# Mutating a minibinder against a calcineurin-like phosphoesterase

The surface covered by the binder was a largely nonpolar patch of short helices and loops, with acidic side chains at its edges. It belonged to a calcineurin-like phosphoesterase domain-containing protein from Bacillales.

Target sequence: MKMQYAIIGDIHSSKEDLEKVLSHIKEQAPDATLIGTGDLFECTISKRNVASNRYTNLTEVMLLPEGFVEMLTFPSVIGNQEERILLITETDDPLLGILSAMPERIEVGAGEVVHGHQWKWGGAPWSLIEAEVTKSLTFYGHSHRSGLLRDGHEEKAVLFGHPYEVKDVQTLVNVGAVIEDKEWVLYDSFKDTVTFMKAD

Starting binder sequence: MERSASRAVERAIEELEKMLEKLEKRSSGDDGADDEDRKELKKRIKRYIILLRMLAAWNHERYEDALKQFSASVEDLIERFER

The predicted pose of the binder on its target:
Amino acid sequence: MKMQYAIIGDIHSSKEDLEKVLSHIKEQAPDATLIGTGDLFECTISKRNVASNRYTNLTEVMLLPEGFVEMLTFPSVIGNQEERILLITETDDPLLGILSAMPERIEVGAGEVVHGHQWKWGGAPWSLIEAEVTKSLTFYGHSHRSGLLRDGHEEKAVLFGHPYEVKDVQTLVNVGAVIEDKEWVLYDSFKDTVTFMKAD
Amino acid sequence: MERSASRAVERAIEELEKMLEKLEKRSSGDDGADDEDRKELKKRIKRYIILLRMLAAWNHERYEDALKQFSASVEDLIERFER
């Protein structure tokens, strides 16, 4: 399917940053289909504390700013924040059911979107050791650091606003993070280009 | 199957919008507890509409089971409201 995709993620419940990114997408690529890379929400319970507690209310385990959920009008893959919320929470709230149904992968053009937390990562700073991909073009997030790897060649620093060619090339695209950095990626499946974008 | 799920979500939204409209038109005096109960019911209905719209926008077939649970919750809300 040929179209433009706006790929965003690592929002971590930041309503203000998401507002700016959505406005930027509407300005730069109003016809693009939005797809999320996961970590839409921020879990407020640390990894160290997940084994010792079960919670019965979503407000105990995640940031839910007023008006934030209304902005999530696009499908997303599941991230590690959503997985943690599911692991520690038992509630009748329908939002939990929606989180539990989030897929691990979504197809976009000839490529696919995953969060990337499933892969093998190094320590701080977060560095990807080994990706487990099923397509020649893969969009991911997790580390909050924009990045481009094409046929084993890593861009040292991606150029924002610059369309990178991805046709017939084994490509990994880290879309960066909405939270704080207001970063997203425009994938033009007609032109076979990816462009790193950043809102003000 | 996906057409059936989308139609069911749209129907559920319509029912909740009708119930919300009835609540808006039931102008109540300043009766305290009933007014607070009405405000809480409106908030819950609005939340369900938001979540159903999110679900419809995601257009994912795995959400049929969640929709069935929403439908049951909607029917419960309607019954309590109309009592």

All structures and outcomes here were computed, so every change in binding is a prediction and none is a measurement.

The 83-residue binder met the target mainly through its second helix, with further contacts from the following loop and third helix. Each trial mutated the incumbent, the best design up to that point, and was compared with it.

## Trial 1: R47K, Y48F, R62H, F70V

Binder R47 formed a salt bridge with target D93, while Y48 and F70 rested against target P94. Loop residue R62 only grazed target A101, M102 and P103. Together, the mutations were predicted to weaken binding. The variant could not be placed reliably on the target, so its contacts were unknown and no single mutation could be blamed.

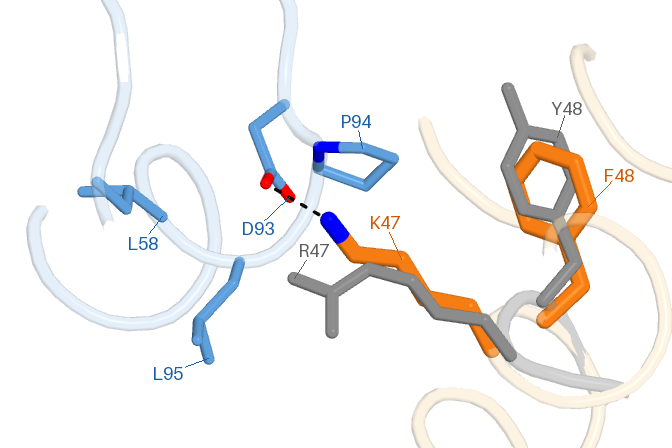
Binder mutations R47K and Y48F near target L58, D93, P94 and L95, with old side chains gray, new ones orange and target residues blue. In every panel, a dashed line is a polar contact in that particular model; the discussion ignores those that don't recur across predictions.

## Trial 2: I50F

I50, on the second helix, lay against target V69 and E70. With phenylalanine there, the design ranked far worse and had no dependable bound model. Both residues are hydrophobic, so the likely problem was shape: a broad, rigid ring may not have fitted where a compact branched chain had.

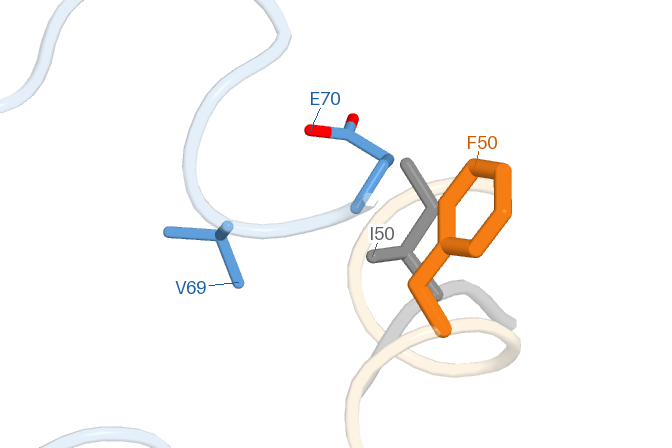
I50F beside target V69 and E70.

## Trial 3: M1L, A33G, D37K, M54I

Of these binder residues, only M54 made steady contact, reaching target L72, L95 and I98. Predicted binding was reduced, and the binder's placement became uncertain. Isoleucine branches close to the backbone and may have lacked methionine's reach, although the other mutations could have mattered too, since glycine at 33 would tend to loosen a helix.

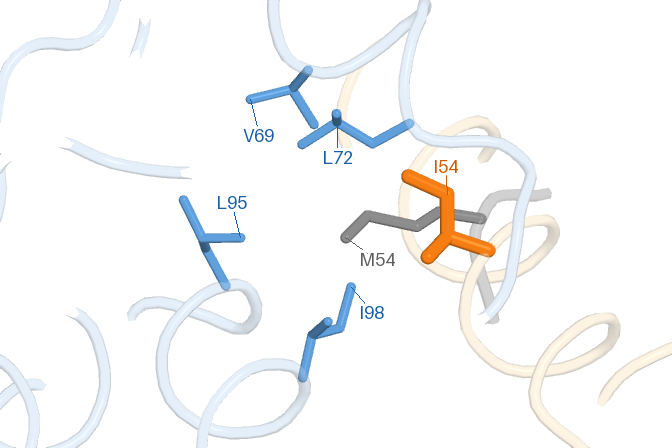
M54I among target V69, L72, L95 and I98.

## Trial 4: I50V, L51A, L55E, A57L

All four sat on the second helix. I50 touched target V69 and E70, L51 covered P94, L95 and I98, L55 brushed I98, and A57 met T73. The set was predicted to be severely damaging, and no trustworthy complex emerged. Shrinking two hydrophobic residues, enlarging a small one and putting a charge near I98 could each have spoiled the fit.

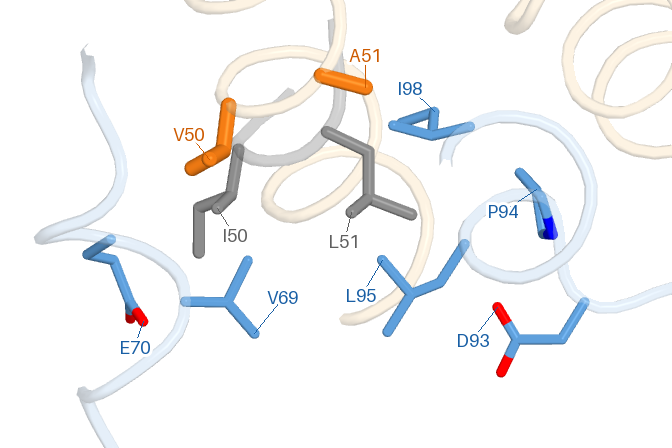
L51A and I50V, with the variant laid onto the earlier design's pose, near target V69, E70, D93, P94, L95 and I98.

## Trial 5: R47S, L51M, L55A, Y63E

These mutations replaced the partner of target D93 (R47), the leucine over P94, L95 and I98 (L51), a marginal I98 contact (L55) and a loop residue resting on A101 (Y63). The variant underperformed badly in silico. Its binding arrangement was unresolved, but serine cannot form a salt bridge, and glutamate would probably have suited A101 less well than a tyrosine ring.

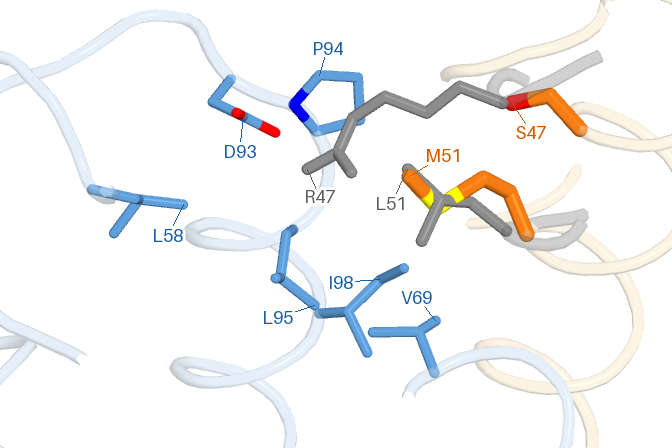
L51M and R47S near target L58, V69, D93, P94, L95 and I98.

## Trial 6: M54L

This time M54, which contacted target L72, L95 and I98, was changed alone. Leucine was predicted to weaken binding, and left the binder without a well-defined position. Because leucine is at least as hydrophobic, methionine's advantage probably came from its unbranched, flexible chain, which can thread between neighbouring side chains.

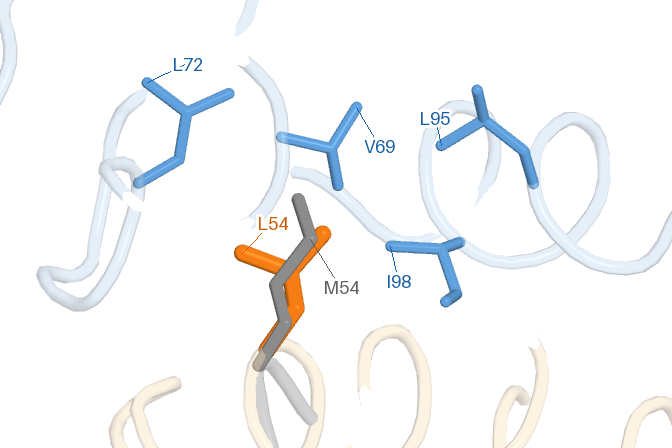
M54L among target V69, L72, L95 and I98.

## Trial 7: F70S

F70, on the third helix, leaned on target P94. Predicted binding was sharply reduced by serine, and no credible bound structure was obtained. A proline ring offers a nonpolar face, which a small polar side chain probably covered poorly. Packing between the binder's own helices may also have suffered.

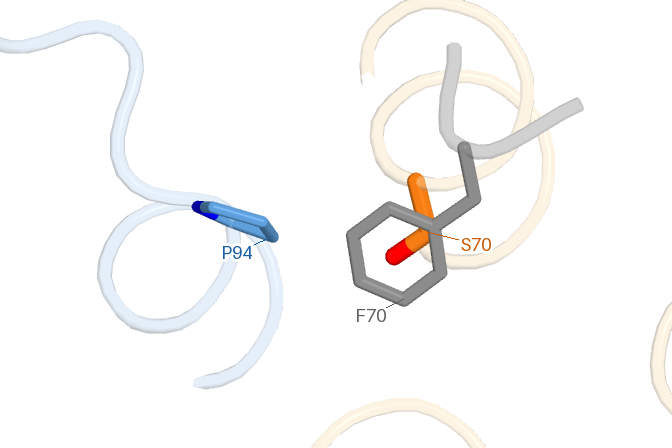
F70S beside target P94.

## Trial 8: I50A, W58I, H60I, R62I

Binder W58 lay against target L40, F74, P75, I98 and M102, and hydrogen-bonded to the backbone of L72 and F74. I50 touched V69 and E70, H60 touched P103, and R62 skimmed A101 through P103. The combination ranked worse, and the modelled complex was too uncertain to read. Isoleucine has neither tryptophan's broad ring nor its side-chain hydrogen-bond donor, which made W58I a plausible but untested cause. The starting design remained the incumbent.

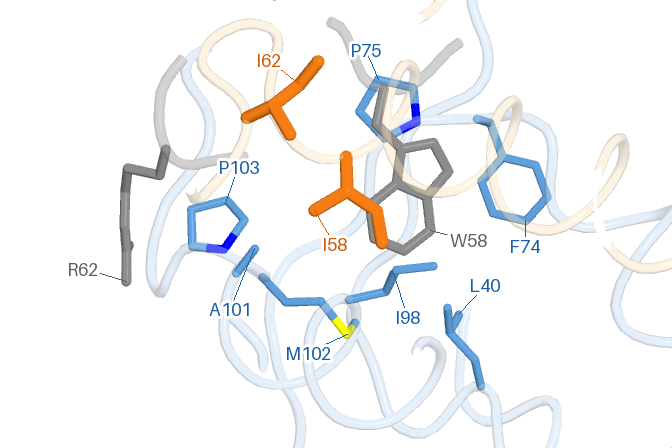
W58I and R62I near target L40, F74, P75, I98, A101, M102 and P103.

## Trial 9: E2S, L55I, A66P, S73K

Binder E2, near the N terminus, and A66 and S73, on the third helix, had no lasting contact with the target. L55 made only glancing contact with I98. These mutations were predicted to strengthen binding greatly, and all four were carried forward in a new incumbent.

I55 now settled against target I98, and P66 met G97, where the absence of a side chain leaves room for a close approach. K73 lay against D92 and P94 and formed a salt bridge with D92, while S2 stayed out of contact. The gain probably came from better coverage of the nonpolar patch and a new charge pair at its edge, though no mutation was isolated.

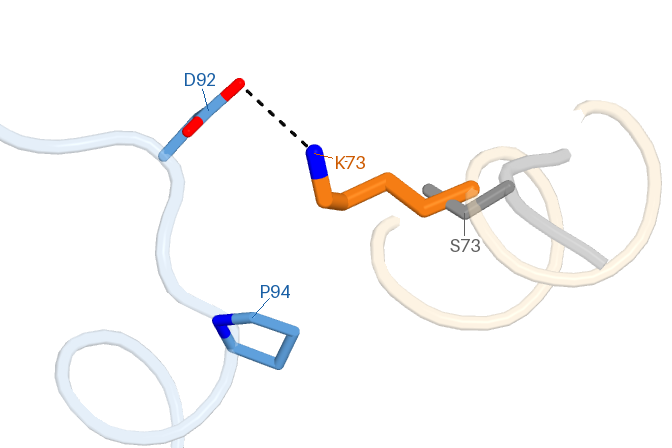
S73K beside target D92 and P94.

## Trial 10: D31G, R47N, L51Y, M54I

In the new incumbent, D31 made no steady contact, R47 paired with target D93, L51 covered P94, L95 and I98, and M54 touched L72 and I98. The variant ranked far worse.

G31 remained out of contact, and N47 lost the salt bridge without finding another partner. Y51 kept leucine's contacts and added V69, while I54 touched V69 instead of L72 and I98. The missing charge pair and the rearranged hydrophobic centre may both have contributed.

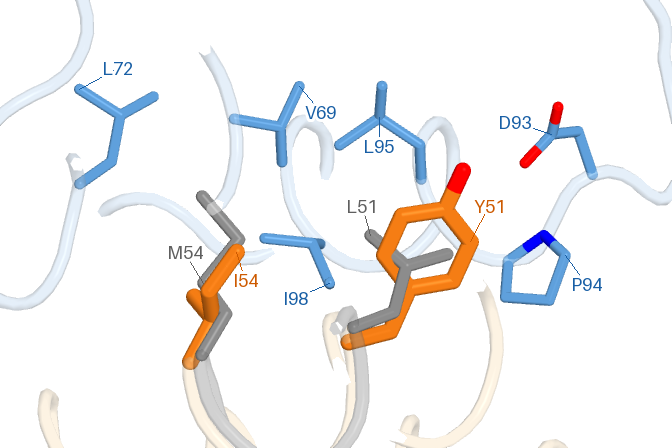
L51Y and M54I near target V69, L72, D93, P94, L95 and I98.

## Trial 11: L51Q, M54A, A57I, F70L

Binder L51 sat on target P94, L95 and I98, M54 on L72 and I98, A57 on T73, and F70 on P94. Changing them together was predicted to be highly damaging, and the binder no longer had a convincing placement. A polar glutamine and a short alanine would both be expected to cover the hydrophobic centre poorly, but their effects could not be separated from the rest.

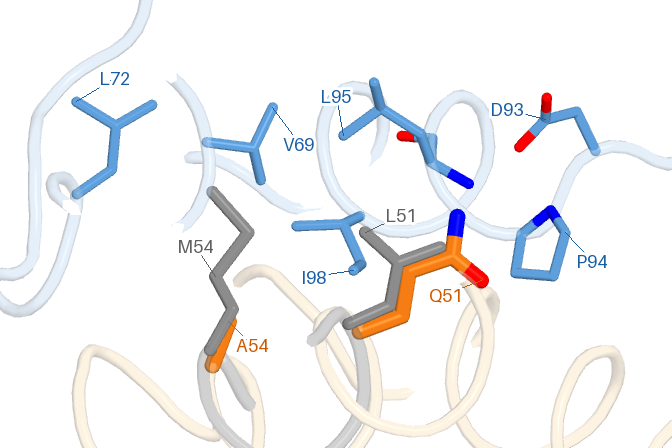
L51Q and M54A, with the variant superimposed on the earlier design's pose, near target V69, L72, D93, P94, L95 and I98.

## Trial 12: L51Y

Here the leucine over target P94, L95 and I98 was the only residue mutated. Tyrosine underperformed by a wide margin in silico.

Y51 retained those contacts and even hydrogen-bonded to target D93. Elsewhere, however, binder R47 lost its salt bridge with D93, and P66 came away from G97. The larger ring may have shifted the binder or competed with R47 for the aspartate. A new hydrogen bond has to be weighed against whatever it displaces.

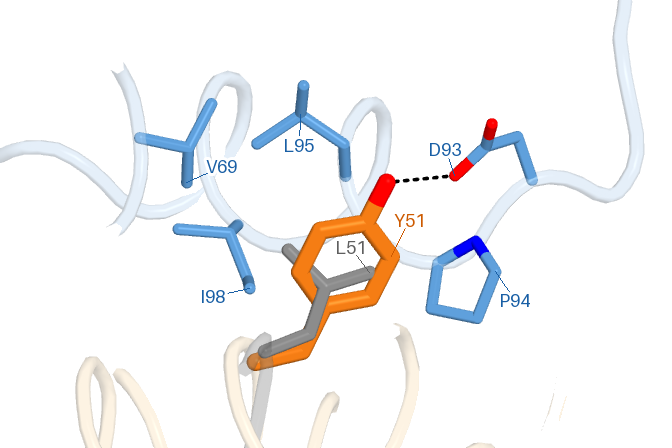
L51Y near target V69, D93, P94, L95 and I98.

## Trial 13: Y48F, I50L, L51A, F70L

Binder Y48, L51 and F70 surrounded target P94, with L51 also reaching L95 and I98, while I50 touched V69 and E70. Predicted binding was greatly reduced, and no reliable picture of the interface was available. Every replacement was nonpolar, which suggested that size and shape mattered as well. L51A removed the most carbon from the centre, but it was not tested alone.

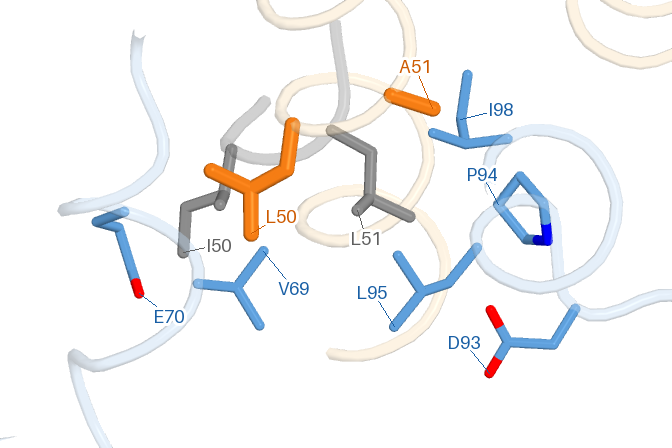
L51A and I50L near target V69, E70, D93, P94, L95 and I98.

## Trial 14: R62L

In this incumbent, loop residue R62 hydrogen-bonded to the backbone of target A101 and rested on P103. The leucine variant ranked far worse.

L62 still touched P103, but its side chain could not donate a hydrogen bond, and neighbouring Y63 lost contact with target I98. Arginine had probably helped hold the loop against the target, a job that nonpolar contact alone did not replace.

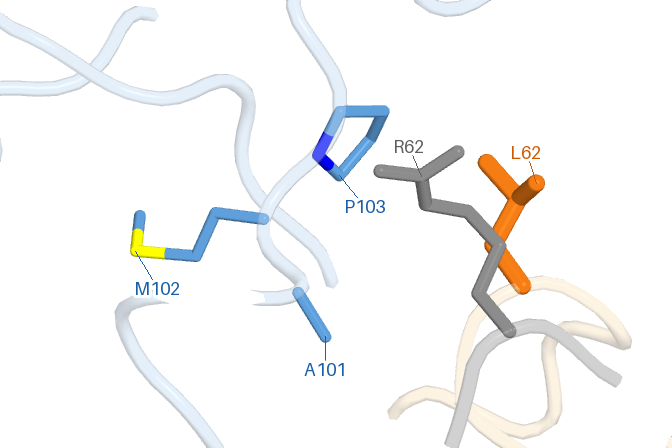
R62L beside target A101, M102 and P103.

## Trial 15: F70V

F70, which rested on target P94, was replaced by valine with no accompanying mutation. This was predicted to be advantageous, and the variant became the incumbent.

V70 kept the P94 contact. Binder M54 regained target L95, P66 reached I98, and Q69 formed a hydrogen bond to the backbone of D92. A smaller side chain that was still nonpolar, unlike serine, may have let the third helix sit closer. The same mutation had been part of the lower-ranked set in trial 1, so that group's result had been a poor guide to this member, though the background also differed.

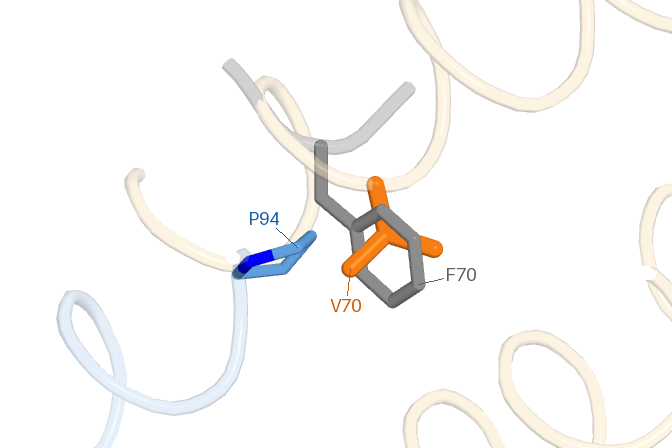
F70V beside target P94.

## Trial 16: R47N, I50N, Y63L, K73H

Binder R47 and K73 formed salt bridges with target D93 and D92, respectively. I50 touched V69 and E70, and Y63 touched I98 and A101. The mutations were predicted to weaken binding severely.

N47 made no steady contact, and H73 traded its salt bridge for a hydrogen bond to the D92 backbone and contact with P94. N50 kept only E70, L63 kept only I98, and M54 lost L95. R62 gained contact with A101 and hydrogen bonds to the backbone of target S100 and A101, but these apparently did not offset the lost charge pairs and thinner packing.

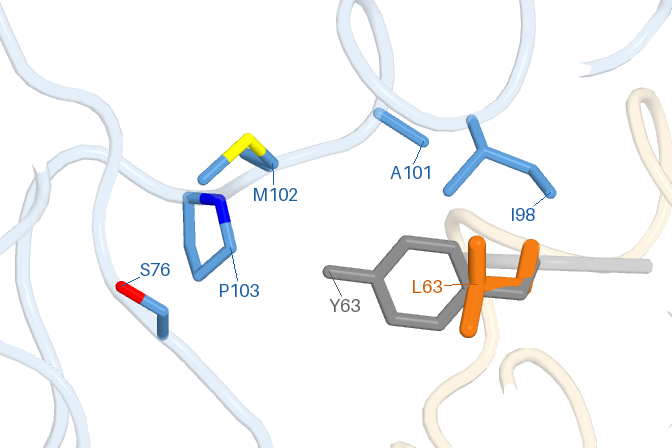
Y63L near target S76, I98, A101, M102 and P103.

## The final design

The best design overall came from trial 15 and carried E2S, L55I, A66P, F70V and S73K. It ranked far better than the start, and its interface was predicted with confidence.

Final binder sequence: MSRSASRAVERAIEELEKMLEKLEKRSSGDDGADDEDRKELKKRIKRYIILLRMIAAWNHERYEDPLKQVSAKVEDLIERFER

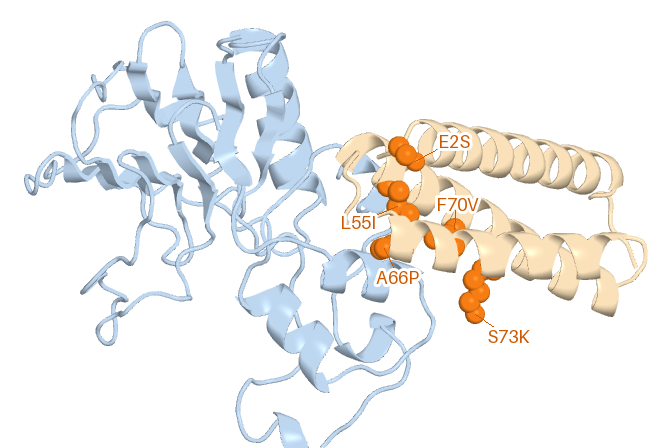
The whole final complex, with the target pale blue, the binder pale orange and side chains that differ from the start as orange spheres.

## What this target wants from a binder

The predictions favored a closely fitted hydrophobic centre on the binder's second helix: compact I50 against target V69 and E70, L51 over P94 and L95, and flexible M54 reaching L72, L95 and I98. Beside them, I55 met I98, small A57 met T73, and W58 combined broad packing with hydrogen bonds to the target backbone, although these three were never varied alone.

Around that centre, the favored design placed positive R47 and K73 opposite target D93 and D92. Its loop had arginine at 62 beside P103 and tyrosine at 63 over I98 and A101. Its third helix had proline at 66 against G97 and I98, Q69 bonding to the D92 backbone, and a small nonpolar valine at 70 on P94.

The single mutations argued against phenylalanine at binder position 50, tyrosine at 51, leucine at 54 or 62, and serine at 70. Giving up the salt bridges was also disfavored, though that evidence was less direct.